# A nanobody against Eubacteriales thioredoxin

The binder, a 121-residue nanobody, covers a surface of thioredoxin from Eubacteriales that includes the active-site region, the neighboring loops, and the edges of nearby helices and a strand. All structures here are computed, and every statement about binding is a prediction from those models rather than a measurement.

Target sequence: MAERIHAGDFDSKVLADGTFALVDFYSDSCVPCKRMSPVLAELEESYAGKLYVGKVNIAYEPELVEKYEVSSAPTLVFFKDGKEIQRLTGVQKKADLEKFISENV

Starting nanobody: QVQLQESGGGLVQAGGSLRLSCAASRSSFRIDTMNWYRQPPGMQRELVATITNFGTIDYADSVKGRFTISRDRARNTVYLQMNSLKPEDTGVYYCNAEEDGENGPEIKFYWGQGTQVTVSS

This is the structural model for those sequences.
């Protein structure tokens, strides 16, 4: 299960140099967001040690929502070496995410 | 696209009350969740209250028992009744709405421009 991230620990968990991260911006009331949970769990397992997978609850982390200008959910953001390198909005297929991940590990 | 307009802010003495309103200007849009946030001076924006389309309500601990969120679905309007106001309740209050994503791959959320609430001692 993807770790829930808060504004106070986002930088250290997601933006550290040498880190490749996938962050899922979601809300508890977001029906399409629930379809991403099993996909993210599978990716976390498949890429353990190579990809950090975390999630941000948009209702409780408005600072992060504003900083990253997130206006829809799910929004999936890839970070590498402290920089955003890709952003996808809406439900994503595992195969599409795996293609991007494989190009960056 | 939903546009949100807050009203009802102002200056009030400690112990007083205010009622904030947030109206959605696009009446045909289905809104699932409506929220109130606030941003105290020099601080980050924080969630104050939430109400879902199923009637589930949640409050920040700092306002429980003093604030009441309610919703008029026919008018696409959410209210925040703020009683027993304290100086620490001072800030810009923002309305936020999350659309119903039942039939799509995503939900969008919308922010109002904010209304100032100032509570003097």
């Amino acid at each position: 299960m993807a770790e829930r991230i808060h504004a106070g620990d986002f930088d250290s968990k997601v933006l550290a140099d040498g880190t490749f991260a996938l962050v899922d911006f979601y809300s508890d009331s977001c029906v399409p967001c629930k379809r991403m949970s099993p996909v993210l769990a599978e990716l976390e397992e498949s890429y353990a040690g190579k990809l950090y997978v975390g999630k941000v609850n948009i209702a409780y982390e408005p600072e992060l929502v504003e900083k990253y200008e997130v206006s829809s959910a799910p929004t999936l953001v890839f970070f590498k070496d402290g920089k955003e390198i890709q952003r996808l909005t809406g439900v994503q297929k595992k195969a599409d995410l795996e293609k991007f991940i494989s190009e960056n590990v | 696209q939903v546009q949100l307009q807050e009203s009802g802010g102002g200056l009030v003495q400690a112990g007083g009350s205010l009622r904030l309103s947030c109206a959605a200007s696009r009446s045909s849009f289905r809104i699932d969740t409506m929220n109130w946030y606030r941003q105290p001076p020099g601080m980050q924006r924080e969630l104050v209250a939430t109400i879902t389309n199923f009637g589930t309500i949640d409050y920040a601990d700092s306002v429980k028992g003093r604030f009441t969120i309610s919703r008029d679905r026919a008018r696409n309007t959410v209210y925040l009744q703020m009683n027993s106001l304290k100086p620490e309740d001072t800030g810009v209050y923002y309305c936020n709405a999350e659309e119903d994503g039942e039939n799509g791959p995503e939900i969008k959320f919308y922010w109002g421009q904010g209304t100032q609430v100032t509570v003097s001692s």

Numbering runs sequentially along each chain, without an antibody numbering scheme. Initially, the binder's CDR3 runs past target Pro32, Ser71 to Ala73 and Val91. CDR1 meets target Ser29, while CDR2 and the framework lie against target Ala59, Tyr60 and Pro62. All substitutions are in the binder, and each variant is compared with the parent sequence, the best design up to that point.

## Variant 1: p.Glu106Gly

With p.Glu106Gly in CDR3, predicted affinity decreases. The parent's glutamate hydrogen-bonds to target Ser72. Glycine removes that side chain and may loosen the loop, but the variant's placement is too uncertain to confirm either effect.

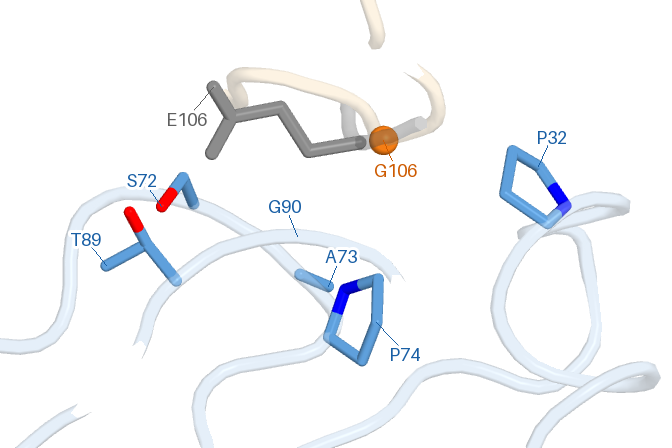
Close-up of p.Glu106Gly near target Ser72 and Thr89, with the old side chain in gray, the new residue in orange and target residues in blue. Each close-up shows one of several predicted models, with close polar atoms joined by dashes; some don't hold up in repeat predictions, and the text doesn't count them.

## Variant 2: p.Phe109Tyr

Predicted affinity decreases sharply with p.Phe109Tyr in CDR3. Binder Phe109 rests against target Ile58 and Val70 through Ala73, and forms a backbone hydrogen bond with Ser71. The variant has no reliable docked structure; plausibly, this partly nonpolar site cannot accommodate an added hydroxyl.

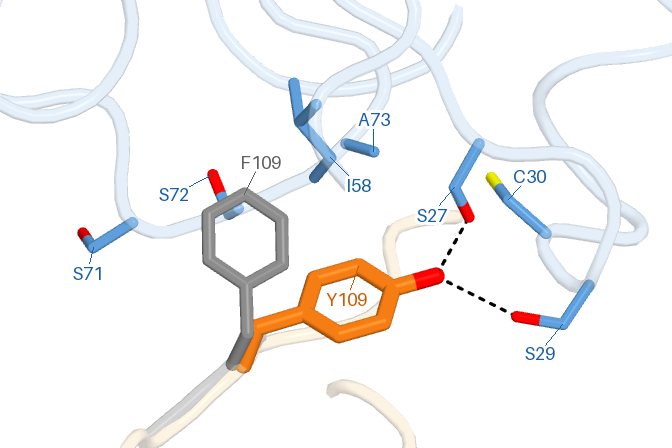
Position 109 with p.Phe109Tyr, beside target Ile58, Ser71, Ser72 and Ala73.

## Variant 3: p.Glu106Asp

The substitution p.Glu106Asp leaves predicted affinity essentially unchanged. The shorter aspartate still touches target Ser72 but loses the hydrogen bond. That bond therefore seems dispensable when the acidic group is retained. The parent keeps Glu106.

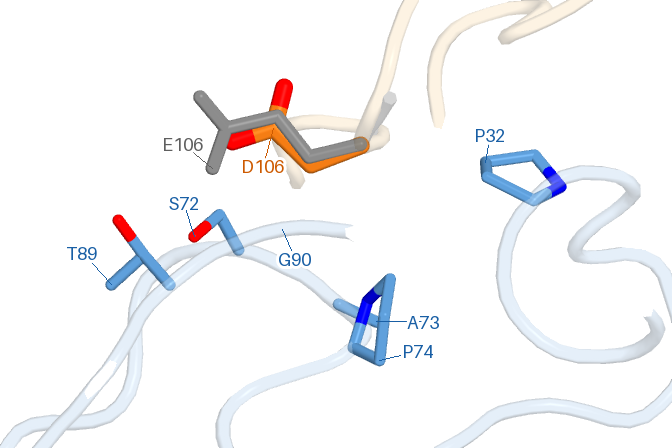
The p.Glu106Asp substitution with target Ser72, Thr89 and Gly90.

## Variant 4: p.Glu106Val

For p.Glu106Val, the decrease in predicted affinity is large. Valine cannot reproduce glutamate's hydrogen bond to target Ser72, and the binding geometry becomes uncertain. Together, the glycine, aspartate and valine results suggest that this position prefers a polar, perhaps specifically acidic, side chain.

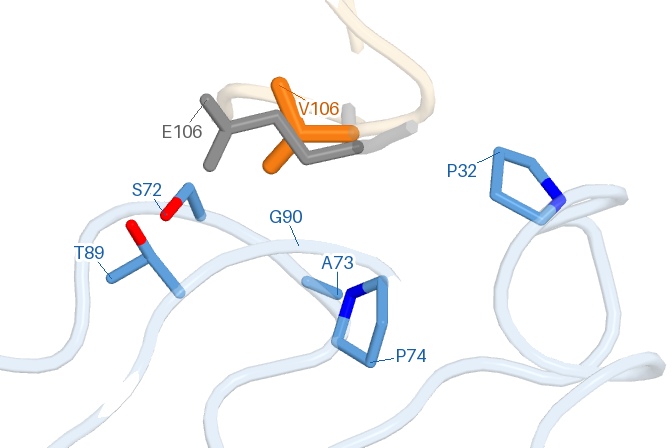
A view of p.Glu106Val near target Ser72, Pro74 and Thr89.

## Variant 5: p.Thr33Asn, p.Asp58Tyr and p.Phe109Val

Combining p.Thr33Asn in CDR1, p.Asp58Tyr in CDR2 and p.Phe109Val in CDR3 decreases predicted affinity. In the parent, Thr33 hydrogen-bonds to target Ser29, Asp58 hydrogen-bonds to target Tyr60, and Phe109 sits against target Ile58. Separate parts of the interface change at once and no dependable arrangement emerges, so the loss cannot be assigned to any one substitution.

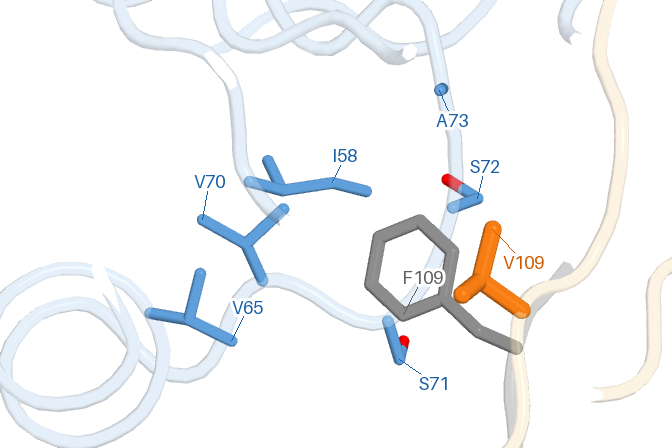
The p.Phe109Val substitution among target Ile58, Val65, Val70 and Ser71.

## Variant 6: p.Gly101Trp

Predicted affinity decreases when p.Gly101Trp enters CDR3. The glycine only grazes target Pro32, and the tryptophan variant cannot be positioned with confidence. The large ring may crowd the loop, or the loop may need glycine's backbone freedom.

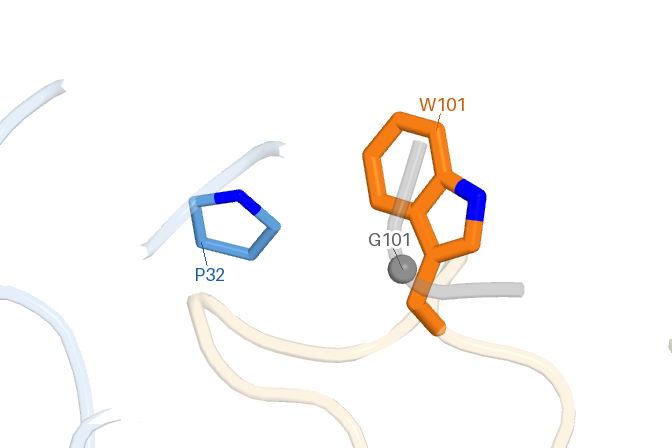
Close-up of p.Gly101Trp beside target Pro32.

## Variant 7: p.Lys108Ser

The CDR3 substitution p.Lys108Ser decreases predicted affinity. Lysine and serine both make only marginal contact with target Ser71 and Ser72. Nearby, binder Glu106 gives up its hydrogen bond to Ser72 and turns toward target Thr89 and the Gly90 backbone. These contacts do not clearly explain the loss.

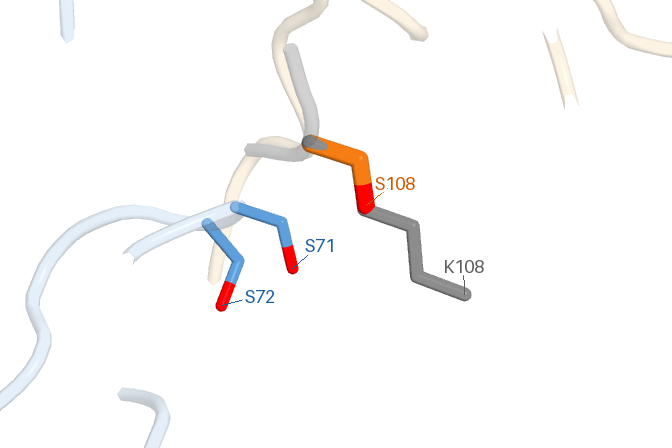
The p.Lys108Ser substitution next to target Ser71 and Ser72.

## Variant 8: p.Lys108Tyr

With p.Lys108Tyr, predicted affinity also decreases. The lysine's light contact with target Ser71 and Ser72 gives way to an unresolved binding mode. Since neither a small nor an aromatic side chain matches it, lysine may contribute through its charge or by supporting the loop's shape.

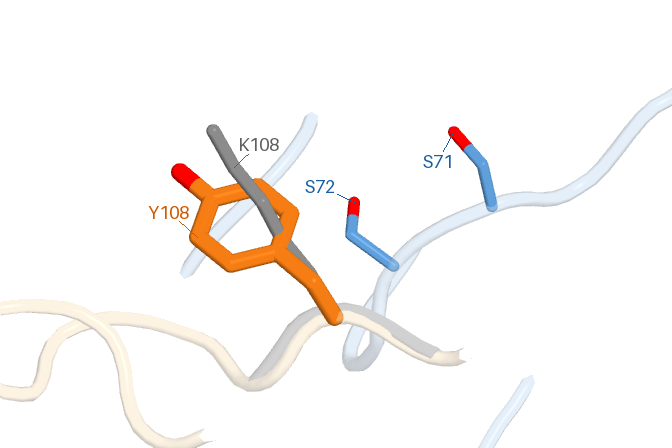
Target Ser71 and Ser72 alongside p.Lys108Tyr.

## Variant 9: p.Pro105Phe

Predicted affinity holds steady with p.Pro105Phe in CDR3. Both residues form a backbone hydrogen bond with target Val91, and the aromatic ring adds no lasting contact. The interaction apparently does not require proline's rigidity. The parent is retained.

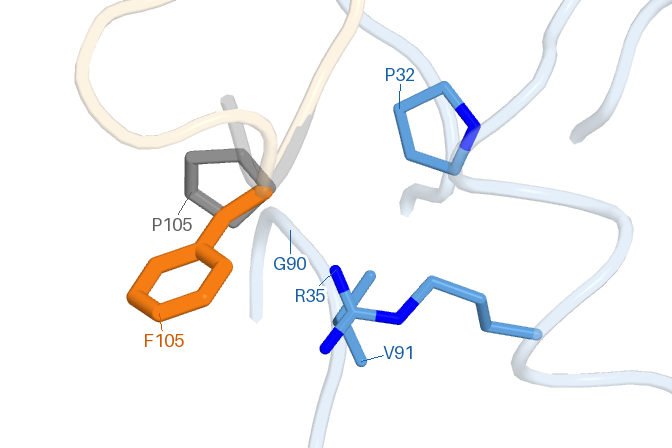
A view of p.Pro105Phe with target Pro32, Arg35, Gly90 and Val91.

## Variant 10: p.Phe109Ile

The substitution p.Phe109Ile increases predicted affinity and is carried forward. Isoleucine preserves the backbone hydrogen bond to target Ser71 and the contacts with Ile58, Ser71 and Ser72, while those with Val70 and Ala73 drop away. A compact aliphatic group may fit more comfortably than a ring, which would also agree with the tyrosine result.

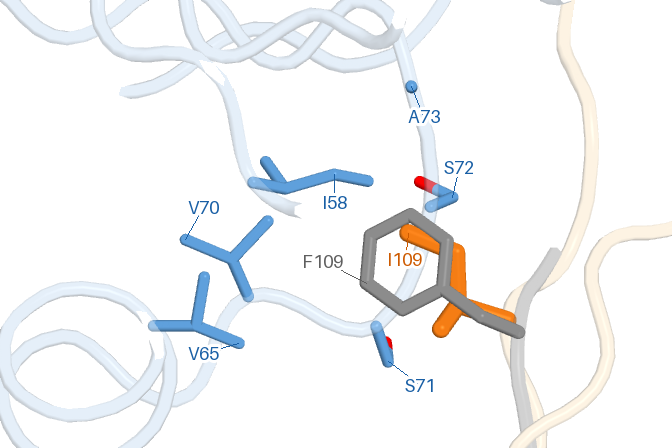
Position 109 with p.Phe109Ile, surrounded by target Ile58, Val70, Ser71 and Ser72.

## Variant 11: p.Asp32Gly

Predicted affinity increases with p.Asp32Gly in CDR1, and this variant becomes the parent sequence. Aspartate's hydrogen bond to target Ser29 disappears, as does the contact between binder Arg45 and target Pro62. The contacts alone do not account for the gain. One possibility is that removing a partly buried charge outweighs the lost bond.

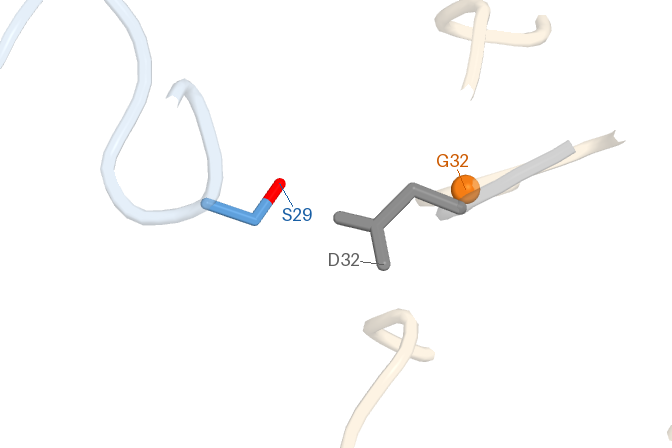
Close-up of p.Asp32Gly near target Ser29.

## Variant 12: p.Gly104Asn

With p.Gly104Asn in CDR3, predicted affinity is about the same. The hydrogen bond to target Arg35 persists, since it comes from the binder's backbone. Binder Arg45 returns to target Pro62 and binder Glu106 bonds to target Thr89, without evident benefit. The parent keeps Gly104.

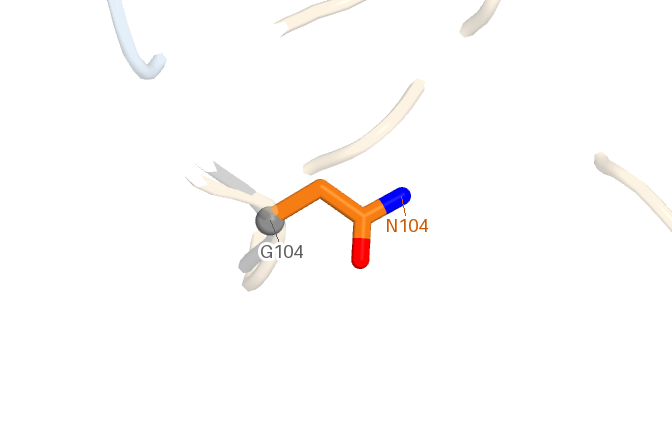
The p.Gly104Asn substitution, with no target residue close enough to be drawn.

## Variant 13: p.Glu98Thr, p.Glu102Trp and p.Ile109Trp

Together, the CDR3 substitutions p.Glu98Thr, p.Glu102Trp and p.Ile109Trp greatly decrease predicted affinity. Thr98 loses glutamate's hydrogen bonds to target Ser27 and Ser29, and Trp102 loses a faint contact with target Val31. Trp109 keeps isoleucine's partners.

Elsewhere, hydrogen bonds from binder Thr33 to target Ser29 and from binder Gly104 to target Arg35 vanish, while binder Glu106 gains contacts with target Ser72, Thr89 and Gly90. The binder seems to loosen around the active site, though no single substitution can be blamed.

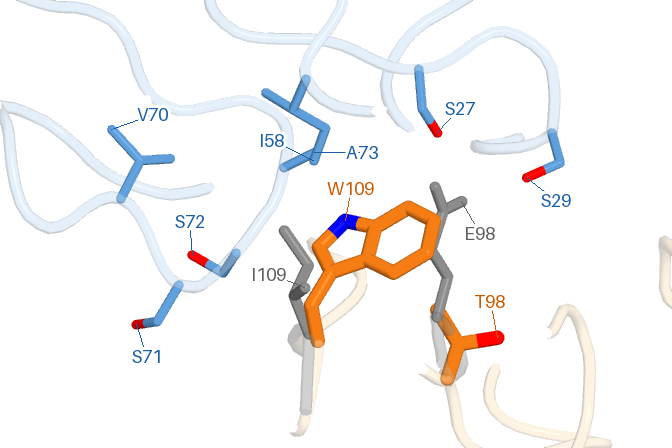
The substitutions p.Ile109Trp and p.Glu98Thr with target Ser27, Ser29, Ile58 and Ser71.

## Variant 14: p.Ile107Val

Predicted affinity decreases with p.Ile107Val in CDR3. Valine still touches target Cys30 and Pro32 and keeps the backbone hydrogen bond to Ala73, but no longer rests against that alanine. Binder Glu106 moves against target Ser72. Removing just one carbon probably leaves this hydrophobic site underfilled.

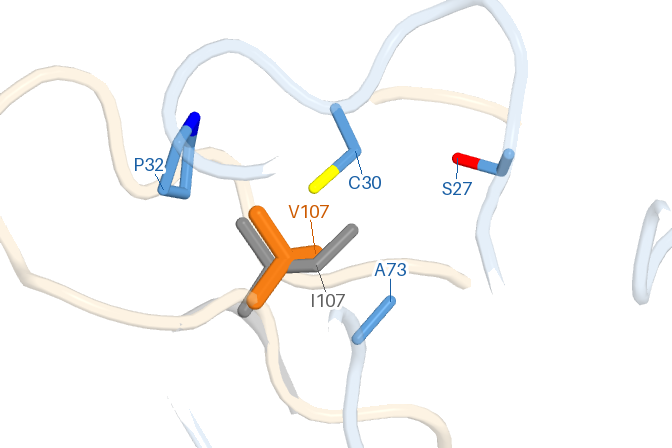
A view of p.Ile107Val against target Cys30, Pro32 and Ala73.

## Variant 15: p.Ile109Leu

No appreciable change in predicted affinity follows p.Ile109Leu. Leucine retains contact with target Ile58 and Ser71, including the backbone bond to Ser71, and loses Ser72. Aliphatic character at this size seems to matter more than the branching pattern. Ile109 stays.

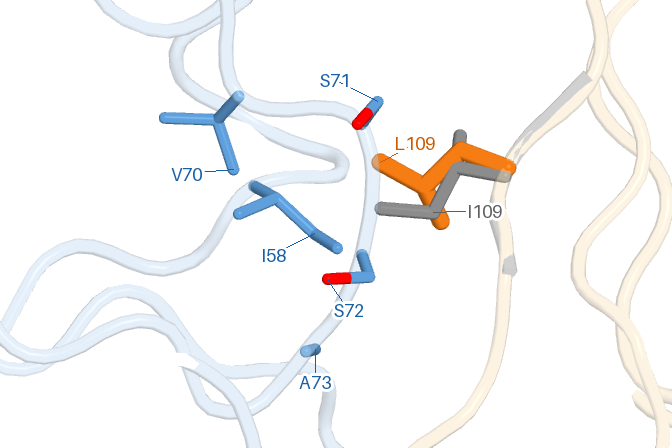
The p.Ile109Leu substitution near target Ile58, Ser71 and Ser72.

## Variant 16: p.Asp58Asn

The CDR2 substitution p.Asp58Asn has little effect on predicted affinity. The hydrogen bond to target Tyr60 is lost, while binder Arg45 meets target Pro62 and binder Glu106 bonds to target Thr89 and the Gly90 backbone. Either the Tyr60 bond contributes little or the new contacts offset it. The parent keeps Asp58.

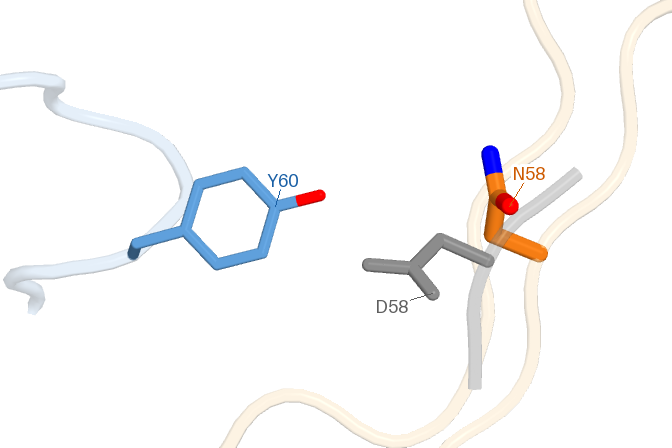
Close-up of p.Asp58Asn beside target Tyr60.

## Variant 17: p.Asp100Leu

With p.Asp100Leu in CDR3, predicted affinity increases, and the substitution joins the parent sequence. Neither residue makes a persistent target contact, so direct interactions do not explain the result. Removing a charge from this acidic loop might favor its bound shape.

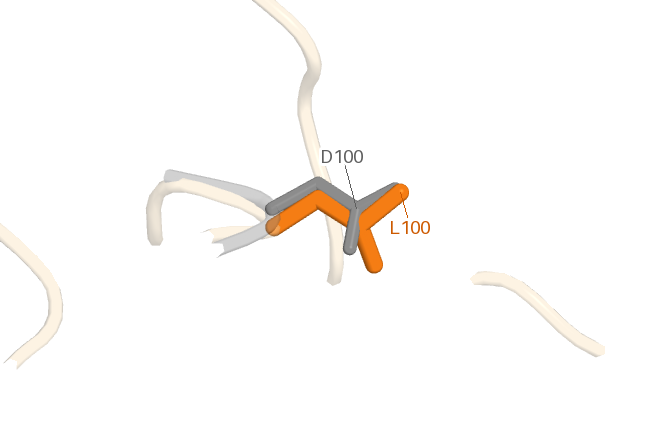
Position 100 with p.Asp100Leu, where no target residue is near enough to be shown.

## Variant 18: p.Ile107Val

On the parent that now carries Leu100, p.Ile107Val decreases predicted affinity substantially. Valine again keeps target Cys30, Pro32 and the Ala73 backbone bond but loses the close fit against Ala73, and binder Glu106 again leans on target Ser72. The repeat strengthens the inference that this site needs isoleucine's full reach.

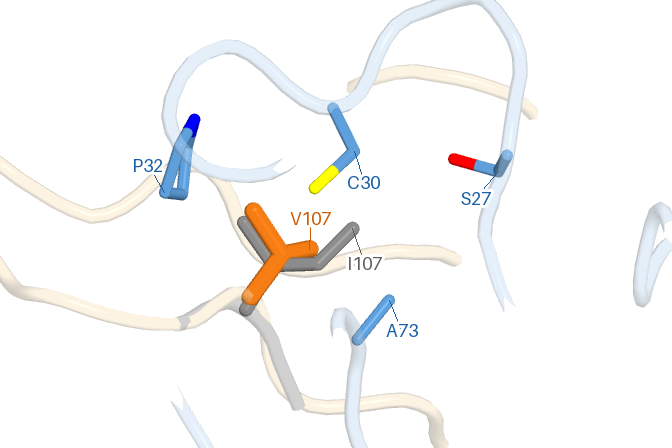
The p.Ile107Val substitution with target Ser27, Cys30, Pro32 and Ala73.

## Variant 19: p.Met34Thr, p.Glu98Tyr and p.Pro105Leu

The combination of p.Met34Thr in CDR1 with p.Glu98Tyr and p.Pro105Leu in CDR3 increases predicted affinity and is kept. Position 34 has no stable target contact before or after. Tyr98 trades glutamate's hydrogen bonds to target Ser27 and Ser29 for close contact with Ser27 and Ile58. Leu105 keeps the backbone bond to target Val91 and also nestles against that residue.

Binder Thr52 and Phe54 now reach target Ser29, and binder Leu100 reaches target Pro32. Broader nonpolar contact is a plausible cause of the gain, but the individual contributions cannot be separated.

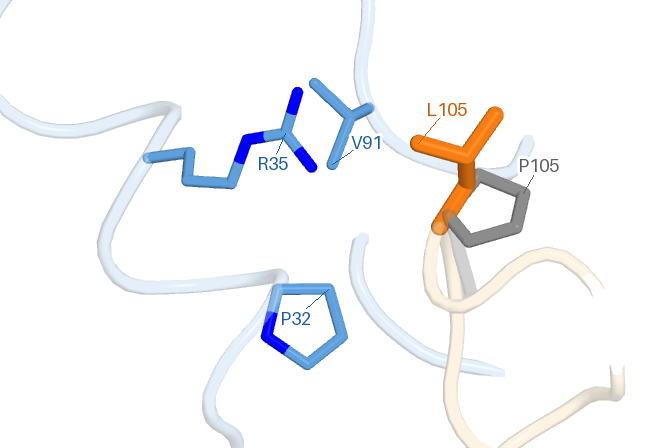
Close-up of p.Pro105Leu with target Pro32, Arg35 and Val91.

## The resulting design

Variant 19 is the best design overall, with a confidently modeled interface and a large increase in predicted affinity over the start. It carries p.Asp32Gly, p.Met34Thr, p.Glu98Tyr, p.Asp100Leu, p.Pro105Leu and p.Phe109Ile.

Final sequence: QVQLQESGGGLVQAGGSLRLSCAASRSSFRIGTTNWYRQPPGMQRELVATITNFGTIDYADSVKGRFTISRDRARNTVYLQMNSLKPEDTGVYYCNAYELGENGLEIKIYWGQGTQVTVSS

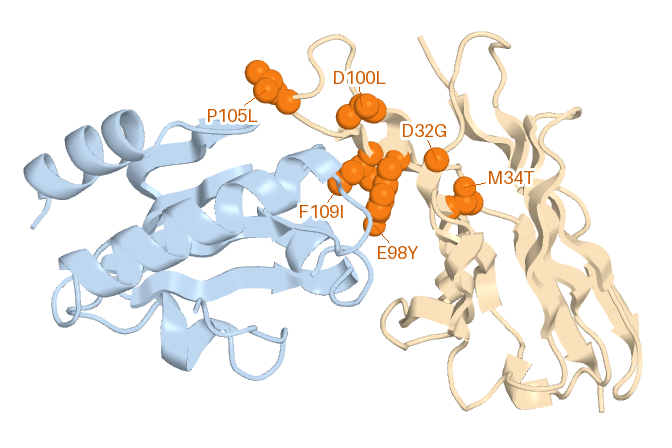
The whole final complex, with the target in pale blue, the binder in pale orange and side chains that differ from the start as orange spheres.

## What this target wants from a binder

The predictions favor a CDR3 whose backbone pairs with target Val91, Ala73 and Ser71 through binder positions 105, 107 and 109. Position 107 does best with isoleucine, covering target Cys30, Pro32 and Ala73. Position 109 favors isoleucine or leucine against target Ile58. Position 105 is more permissive, and holds leucine in the best design.

Around the active site, the models favor replacing binder Asp32 with glycine and Asp100 with leucine. Tyr98 fits against target Ser27 and Ile58, although its benefit is never isolated. Binder Thr33, Thr52 and Phe54 surround target Ser29. Further out, binder Tyr37 meets target Ala59 and Pro62, Gln44 bonds to target Glu63, and Leu47 and Asp58 meet target Tyr60.

The predictions also favor keeping Gly101, Lys108 and an acidic residue at 106, even though none makes a firm contact in the final model. They argue against valine at 107, tyrosine at 109, glycine or valine at 106, tryptophan at 101, and serine or tyrosine at 108. Overall, well-sized nonpolar side chains on a hydrogen-bonded backbone appear to count for more here than individual side-chain hydrogen bonds.